The target is the sulfur carrier protein ThiS from Nitrospirota: MQVKINGKAEEISGGTVLDLLRAKKIEPQMVAVEVNDTMLDREHLATTSLNDGDRVEFLFYMGGGR

The starting antibody Fv, numbered sequentially along each chain: VH: QVQLVQSGAEVKKPGASVKVSCKASGYNFARYETHWVRQAPGQGLEWMGRIFVKLDDIKYAPRLQDRVTMTRDTSTSTVYMELSSLRSEDTAVYYCARLNIEDDDYWGQGTTVTVSS VL: DVVMTQSPLSLPVTLGQPASISCKSSQSLVSDYGENLLNWFQQRPGQSPRRLIYWASNRDSGVPDRFSGSGSGTDFTLKISRVEAEDVGVYYCMQSLFIPLTFGQGTRLEIK

The predicted pose of the binder on its target:
């Protein structure tokens, strides 16, 4: 399926937002995720499915996850 | 272009408070962390905290958390740092900075705060 | 707090010669995904700080390639292959894995 990630179209395998983060090797603690203009709570990363045409925004922390 | 402009120098007495502003332009400031870092005269850098406006997520250095407050005004793209119960060791240059791993950093020009009796 | 220890604290260098700055952390800076959350900053005289390197080895845009970062875990190094006059200033490492974020003491680089 195709989604926009930070404004750029990308092909992904589908699945959840957490699956996308793992595929990109992004630590969930180091990022906040917005899907179609809705900020996701951290506990919803594993339960939010991605659809073809979704807009995904990653907002990265500089650090401080611990 | 990306710019952070801070409020002017402050002279305060012990026990007072100071509120430093950091006005952002050239980017959507709410989508980036704004950090506050201070530097006492002739000393190194000390991280004070950061605010991530879009997420309403604020972290303070534990040593300062009882005295520091970070707020925002989205209508003016401005972040504020307020430090209360000032002491002489709070004399420093206070910087705001946009720090992010996806983009270059940007720093305000610094705000000198002098605490003297 | 994670203690960051830099050496040397004062670094006089002849123009055109290499310079090397060590930074050691009191705890490992390796994230769960294997990244080393160690950053390097430069502060030129009278100026605000500027980041040179993020996550041990990633050079920021506009940073000359004579600057390089290396290391992992607790031991990190910033190298300048050939020092130029504009490199005068204080260099700080900073860890960004743990709250509070903490800086090293700084290394003052001067032309001798």
């Amino acid at each position: 399926m195709q989604v926009k990630i930070n404004g750029k179209a990308e092909e992904i395998s589908g699945g959840t937002v957490l699956d996308l983060l793992r595929a990109k090797k992004i630590e969930p603690q180091m990022v906040a995720v917005e899907v179609n203009d809705t900020m996701l709570d951290r506990e919803h990363l594993a339960t939010t499915s991605l659809n073809d045409g979704d807009r995904v925004e990653f907002l990265f922390y500089m650090g401080g996850g611990r | 272009q990306v710019q952070l402009v801070q409020s002017g120098a402050e002279v305060k007495k012990p026990g007072a408070s100071v509120k430093v502003s950091c006005k952002a332009s050239g980017y959507n400031f709410a989508r980036y962390e704004t950090h506050w870092v201070r530097q006492a005269p002739g000393q190194g850098l000390e991280w004070m905290g950061r605010i991530f406006v879009k997420l309403d997520d604020i972290k303070y250095a534990p040593r300062l958390q009882d005295r520091v407050t970070m707020t925002r005004d989205t209508s003016t793209s401005t972040v504020y740092m307020e430090l209360s119960s000032l002491r002489s060791e709070d004399t420093a240059v206070y910087y705001c900075a946009r720090l992010n791993i996806e983009d270059d950093d940007y720093w305000g020009q610094g705000t000198t705060v002098t605490v003297s009796s | 707090d994670v203690v960051m220890t830099q050496s040397p604290l004062s670094l006089p260098v002849t123009l055109g010669q290499p310079a090397s700055i060590s930074c050691k952390s009191s705890q490992s800076l390796v994230s769960d995904y294997g990244e080393n959350l160690l950053n390097w900053f430069q502060q030129r005289p009278g100026q605000s700080p500027r980041r040179l390197i993020y996550w041990a080895s990633n050079r920021d845009s506009g940073v000359p390639d004579r600057f390089s970062g290396s290391g992992s875990g607790t031991d990190f190094t910033l190298k300048i292959s050939r020092v130029e006059a504009e490199d005068v200033g204080v260099y700080y490492c900073m860890q960004s894995l743990f709250i509070p974020l903490t800086f090293g003491q700084g290394t003052r680089l001067e032309i001798k």

All structures here are computed, so every effect on binding is a prediction rather than a measurement.

Our first mutant is light-chain S31→R, and its predicted affinity rises above that of the starting design. The serine, in CDR-L1, only grazes target R66. The arginine lies against target E27 and Q29 and forms a salt bridge with E27. That charge pairing seems to outweigh the contacts that light-chain D32 and L97 lose with target R66. This mutant becomes the baseline, the design we build on and compare against.

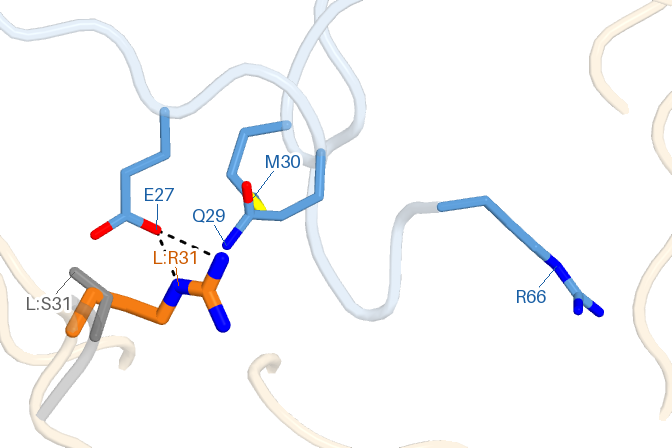
Light-chain S31→R beside target E27, Q29, M30 and R66, with the old side chain gray, the new one orange and the target blue. In every panel, a dashed line is a polar contact in that particular model; a bond that most other predictions lack is treated as absent in the text.

With heavy-chain N100→Q in place, modelled binding is weaker than for the baseline. The longer amide in CDR-H3 hydrogen-bonds to the backbone of target F60, which the asparagine hardly reaches. But heavy-chain F52 shifts off target L59, and heavy-chain L55 leaves target A32 and Y61, so the new bond may come at the expense of packing.

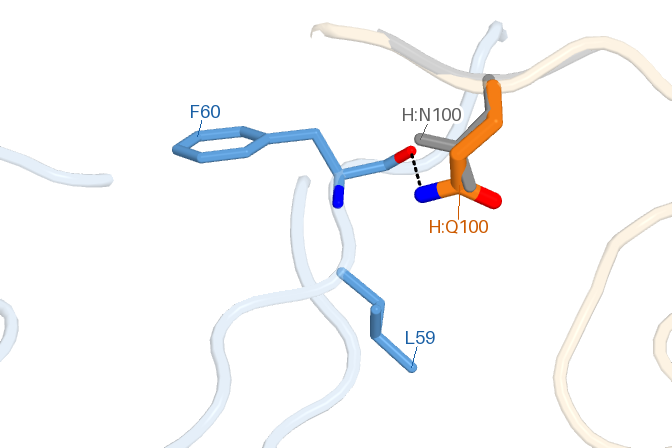
Heavy-chain N100→Q near target L59 and F60, with the old binder laid onto the new pose.

According to the structural model, heavy-chain R50→L greatly decreases predicted binding. The arginine, in CDR-H2, rests against target Y61, while the shorter leucine finds no lasting contact. The hydrogen bond from heavy-chain D57 to that tyrosine also disappears, suggesting that the arginine helps organize the site around it.

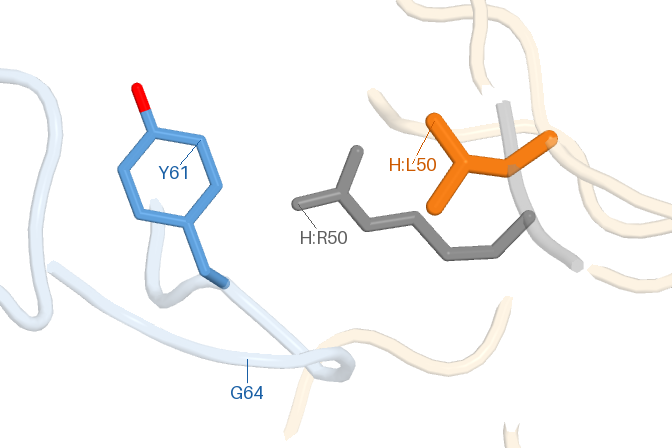
Heavy-chain R50→L with target Y61 and G64.

In simulations of the complex, heavy-chain D57→S / light-chain S96→D is predicted to bind far less favorably than the baseline. The new aspartate in CDR-L3 keeps its contacts with target M62 and G64 and adds a backbone bond to G63. The new serine, however, drops the hydrogen bond to target Y61, and heavy-chain R50 leaves that ring too. A loosened Y61 is a plausible cause, though we cannot separate the two replacements.

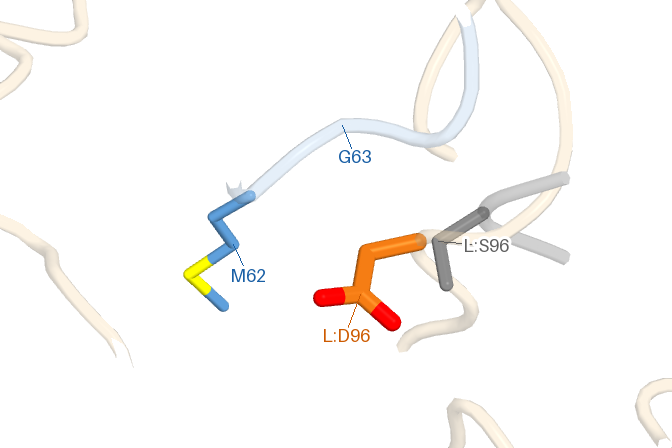
Light-chain S96→D with target M62 and G63.

Taken alone, heavy-chain D57→G is expected to bind less tightly than the baseline. Glycine has no side chain to bond with target Y61, and the pose shifts. Heavy-chain R50 loses the same tyrosine, and heavy-chain E33 loses its bond to the backbone of target M62. The aspartate appears to help hold the whole binder in register.

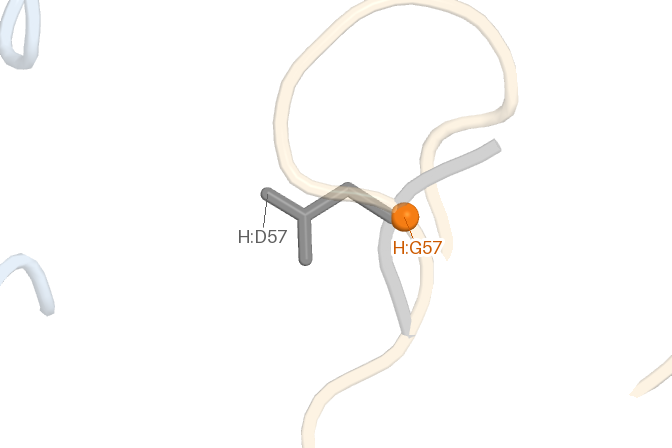
Heavy-chain D57→G, with the old binder laid onto the new pose and no target residue close enough to draw.

Next is light-chain R31→N / D32→S, and predicted affinity falls relative to the baseline. The serine removes a negative charge beside target E27 and offers it another hydrogen bond, which looks favorable. The asparagine still touches E27, but gives up the salt bridge and the contact with target Q29. In this setting, those losses apparently count for more.

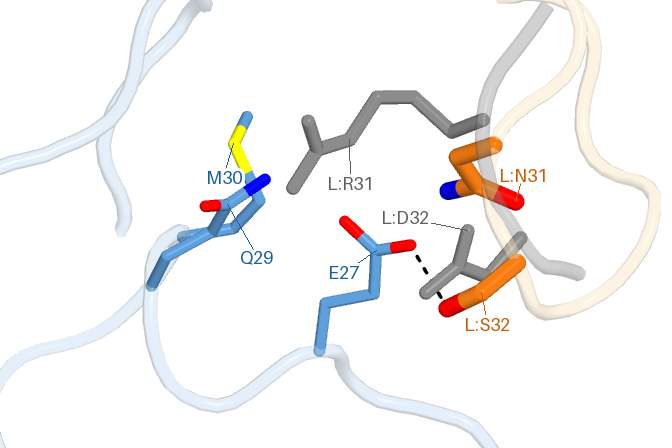
Light-chain R31→N / D32→S with target E27, Q29 and M30.

With light-chain R31→N / F98→H, computed binding is much weaker than for the baseline. Here the asparagine has no stable hold on the target, so the salt bridge to target E27 goes with nothing in return. Position 98 makes no steady contact before or after. That points toward the lost arginine, although an indirect effect of the histidine remains possible.

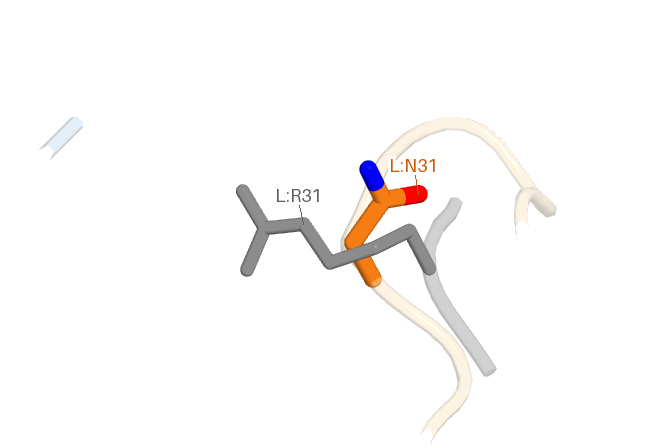
Light-chain R31→N, with the old binder overlaid on the new pose and no target residue near enough to show.

According to the model, heavy-chain R50→M / N100→Y decreases predicted binding. The tyrosine settles against target L59 and F60, a reasonable home for an aromatic ring. The methionine, though, only brushes target Y61. As with leucine at position 50, a poorer grip on Y61 may be the cost.

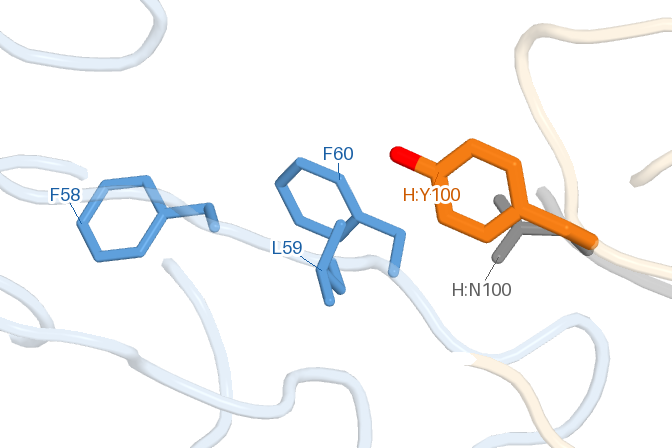
Heavy-chain N100→Y near target F58, L59 and F60, with the old binder overlaid on the new pose.

In the simulated complex, light-chain S96→L is predicted to bind less favorably than the baseline. Both residues touch target M62 and make a backbone bond with G64, so the extra bulk finds no new partner. Farther away, heavy-chain K54 loses target M39 while heavy-chain F52 gains target F60. These contacts do not clearly explain the decline.

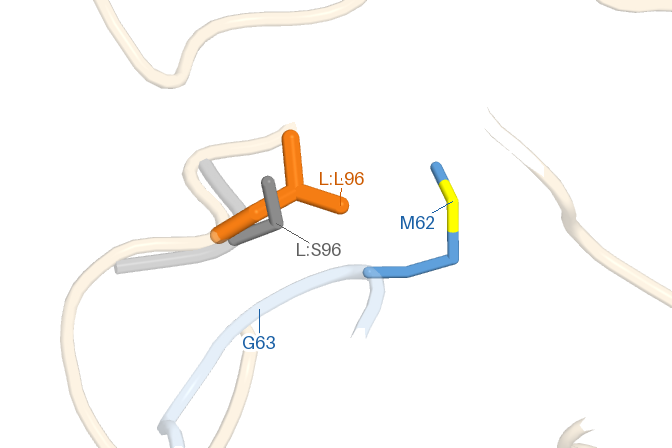
Light-chain S96→L with target M62 and G63.

Taken as a pair, light-chain E35→Q / I99→S is expected to bind more tightly than the baseline. The glutamine removes a negative charge near target E27, presumably easing repulsion. The serine trades packing against target G64 for a backbone bond with R66, and light-chain D32 and L97 recover their contacts with that same arginine. Either replacement could be responsible, and both go forward into the new baseline.

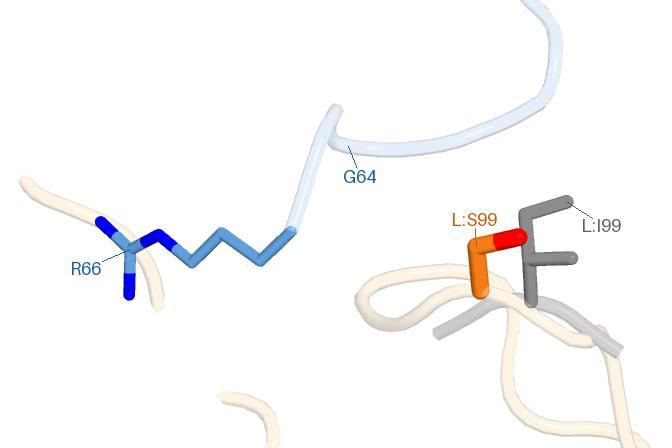
Light-chain I99→S with target G64 and R66.

Now we have heavy-chain R50→W / light-chain S99→W, with predicted affinity below the new baseline. Both tryptophans find partners, the first at target Y61 and the second along target G63, G65 and R66. Yet heavy-chain K54 loses its salt bridge to target E34, and both it and heavy-chain F52 leave target L59. Accommodating the large rings may disturb more useful contacts.

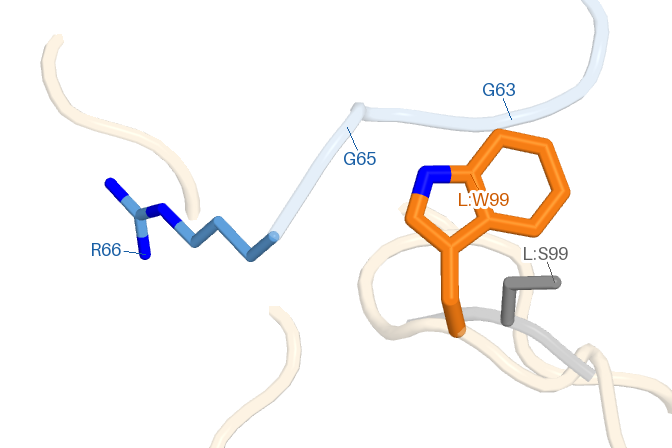
Light-chain S99→W with target G63, G65 and R66.

With heavy-chain H35→Q / L55→Y in place, modelled binding is weaker. The glutamine retains little of the histidine's contact with target M62. The leucine sits among target A32, M39 and Y61, whereas the tyrosine reaches toward D41, R42 and the backbone of L40. Leaving that hydrophobic patch probably hurts, as may the lost salt bridge from heavy-chain K54 to target E34.

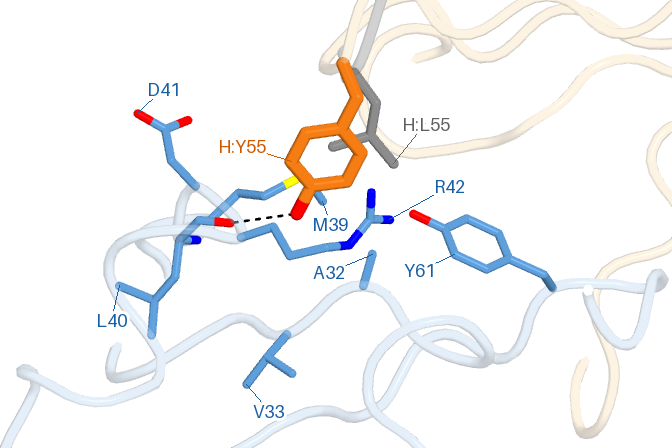
Heavy-chain L55→Y near target A32, M39, L40, D41, R42 and Y61, with the old binder laid onto the new pose.

The structural model predicts that heavy-chain F52→L sharply decreases binding. The phenylalanine in CDR-H2 spans target L59 and Y61, but leucine reaches only Y61. Nearby, heavy-chain L55 also loses target A32 and Y61. Hydrophobicity alone seems insufficient here, and the broad, flat ring may support its neighbors as well.

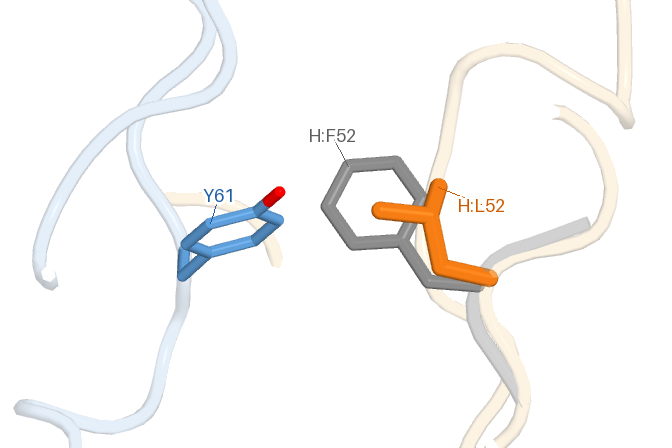
Heavy-chain F52→L beside target Y61, with the old binder overlaid on the new pose.

In simulations, heavy-chain I101→L / light-chain Y33→E is predicted to bind far less favorably than the baseline. The leucine contacts target M30 where the isoleucine contacted F60. The glutamate gives up the tyrosine's packing against target K25 and, despite a backbone hydrogen bond, puts an acid against target E27. Either change could account for the drop.

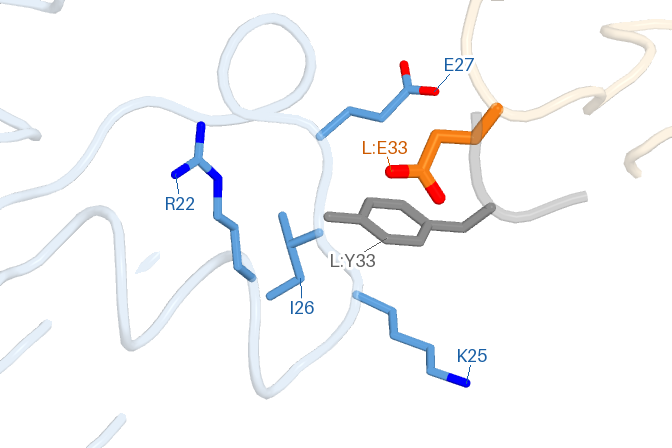
Light-chain Y33→E with target R22, K25, I26 and E27.

Taken together, light-chain D32→S / L97→R is predicted to bind about as tightly as the baseline. The serine exchanges repulsion with target E27 for a hydrogen bond, but forfeits the salt bridge to target R66. The arginine loses the leucine's packing and backbone bond at R66. Gains and losses may simply cancel, and the baseline stays.

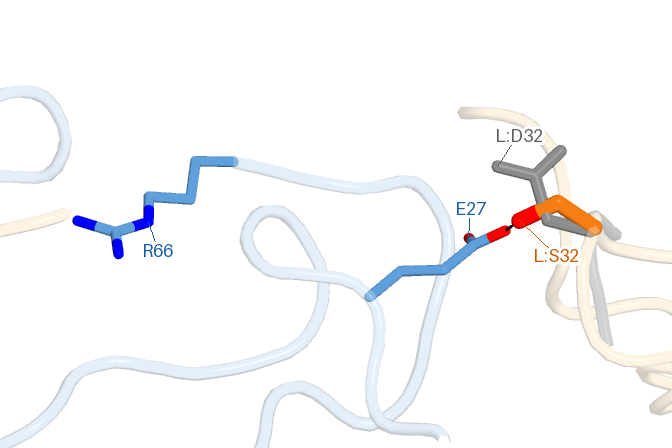
Light-chain D32→S with target E27 and R66.

For heavy-chain R31→K / K54→R, predicted affinity is lower than the baseline's. Both positions stay positive and keep their salt bridges to target E34. However, both lose contact with target L59, and position 31, in CDR-H1, also loses its bridge to target E57. Side-chain shape seems to matter here along with charge.

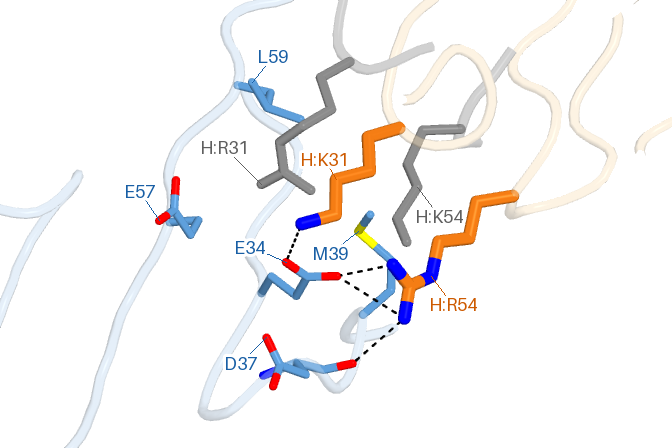
Heavy-chain R31→K / K54→R with target E34, D37, M39, E57 and L59.

With light-chain R31→N / D32→S tried on the current baseline, computed binding is stronger. The asparagine rests against target E27, and the serine replaces a like charge with a hydrogen bond to it, at the price of the salt bridge to target R66. Light-chain W55 gains packing with target M30, as does heavy-chain D57 with target Y61.

Why did this same pair fare worse earlier? The backgrounds differ only by light-chain E35→Q / I99→S, and in the present one light-chain R31 has no salt bridge to target E27 left to lose. Perhaps the arginine is useful mainly for offsetting acids in its own loop, and becomes dispensable once both are gone. This mutant becomes the baseline.

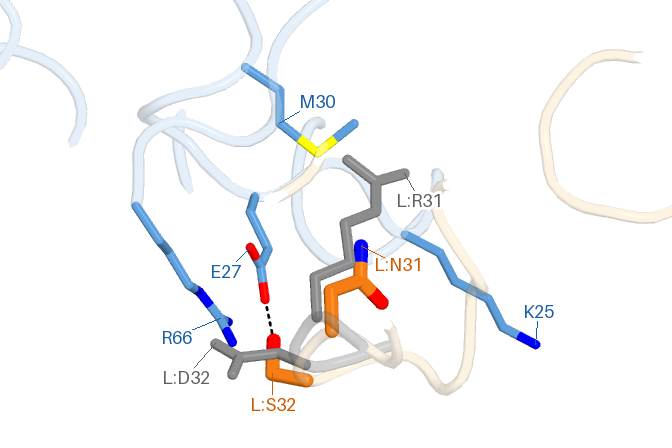
Light-chain R31→N / D32→S with target K25, E27, M30 and R66.

According to the model, light-chain S32→D / L101→A greatly decreases predicted binding. The aspartate restores the salt bridge to target R66, but again faces target E27 with a like charge and loses the serine's hydrogen bond. The alanine removes only a faint contact with target G63, though it might also deprive CDR-L3 of support. Renewed repulsion is a likely contributor, but this mutant does not isolate it.

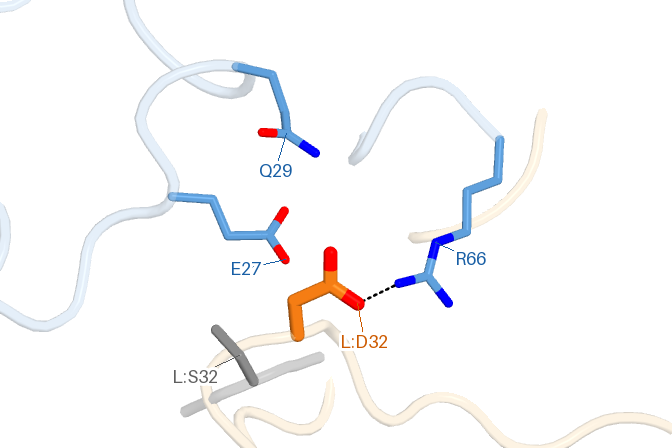
Light-chain S32→D with target E27, Q29 and R66.

Our best design overall therefore carries light-chain S31→N / D32→S / E35→Q / I99→S, with the heavy chain unchanged. It is predicted to bind far better than the starting design, and its interface is modelled with confidence.

Its sequence: VH: QVQLVQSGAEVKKPGASVKVSCKASGYNFARYETHWVRQAPGQGLEWMGRIFVKLDDIKYAPRLQDRVTMTRDTSTSTVYMELSSLRSEDTAVYYCARLNIEDDDYWGQGTTVTVSS VL: DVVMTQSPLSLPVTLGQPASISCKSSQSLVNSYGQNLLNWFQQRPGQSPRRLIYWASNRDSGVPDRFSGSGSGTDFTLKISRVEAEDVGVYYCMQSLFSPLTFGQGTRLEIK

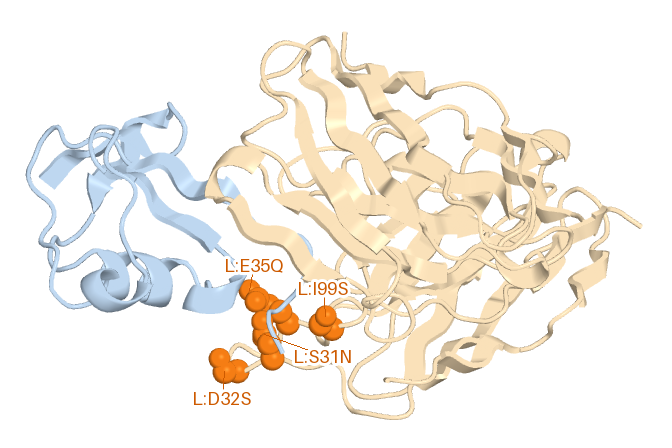
The whole final complex, with the target pale blue, the binder pale orange and the side chains that differ from the start as orange spheres.

So what does ThiS want from a binder? On the heavy chain, the predictions favor a close fit around target L59 and Y61: an aromatic ring at 52, leucine at 55, a long arginine at 50 and a hydrogen-bonding aspartate at 57. Heavy-chain R31 and K54 supply positive charge for target E34, while heavy-chain E33, L99, I101 and E102 hold the target stretch from F60 to M62.

On the light chain, they favor neutral polar side chains at 31, 32 and 35, in combination, around target K25 and E27, with tyrosine retained at 33. In CDR-L3, the preferred design has small serines at 96 and 99, with backbone bonds from 96 and 97 to target G64 and R66.

The predictions argue against acids facing target E27, shorter side chains around target Y61, and added bulk that gains a local contact while displacing established ones. They also favor keeping light-chain R31 as long as it makes its salt bridge to target E27.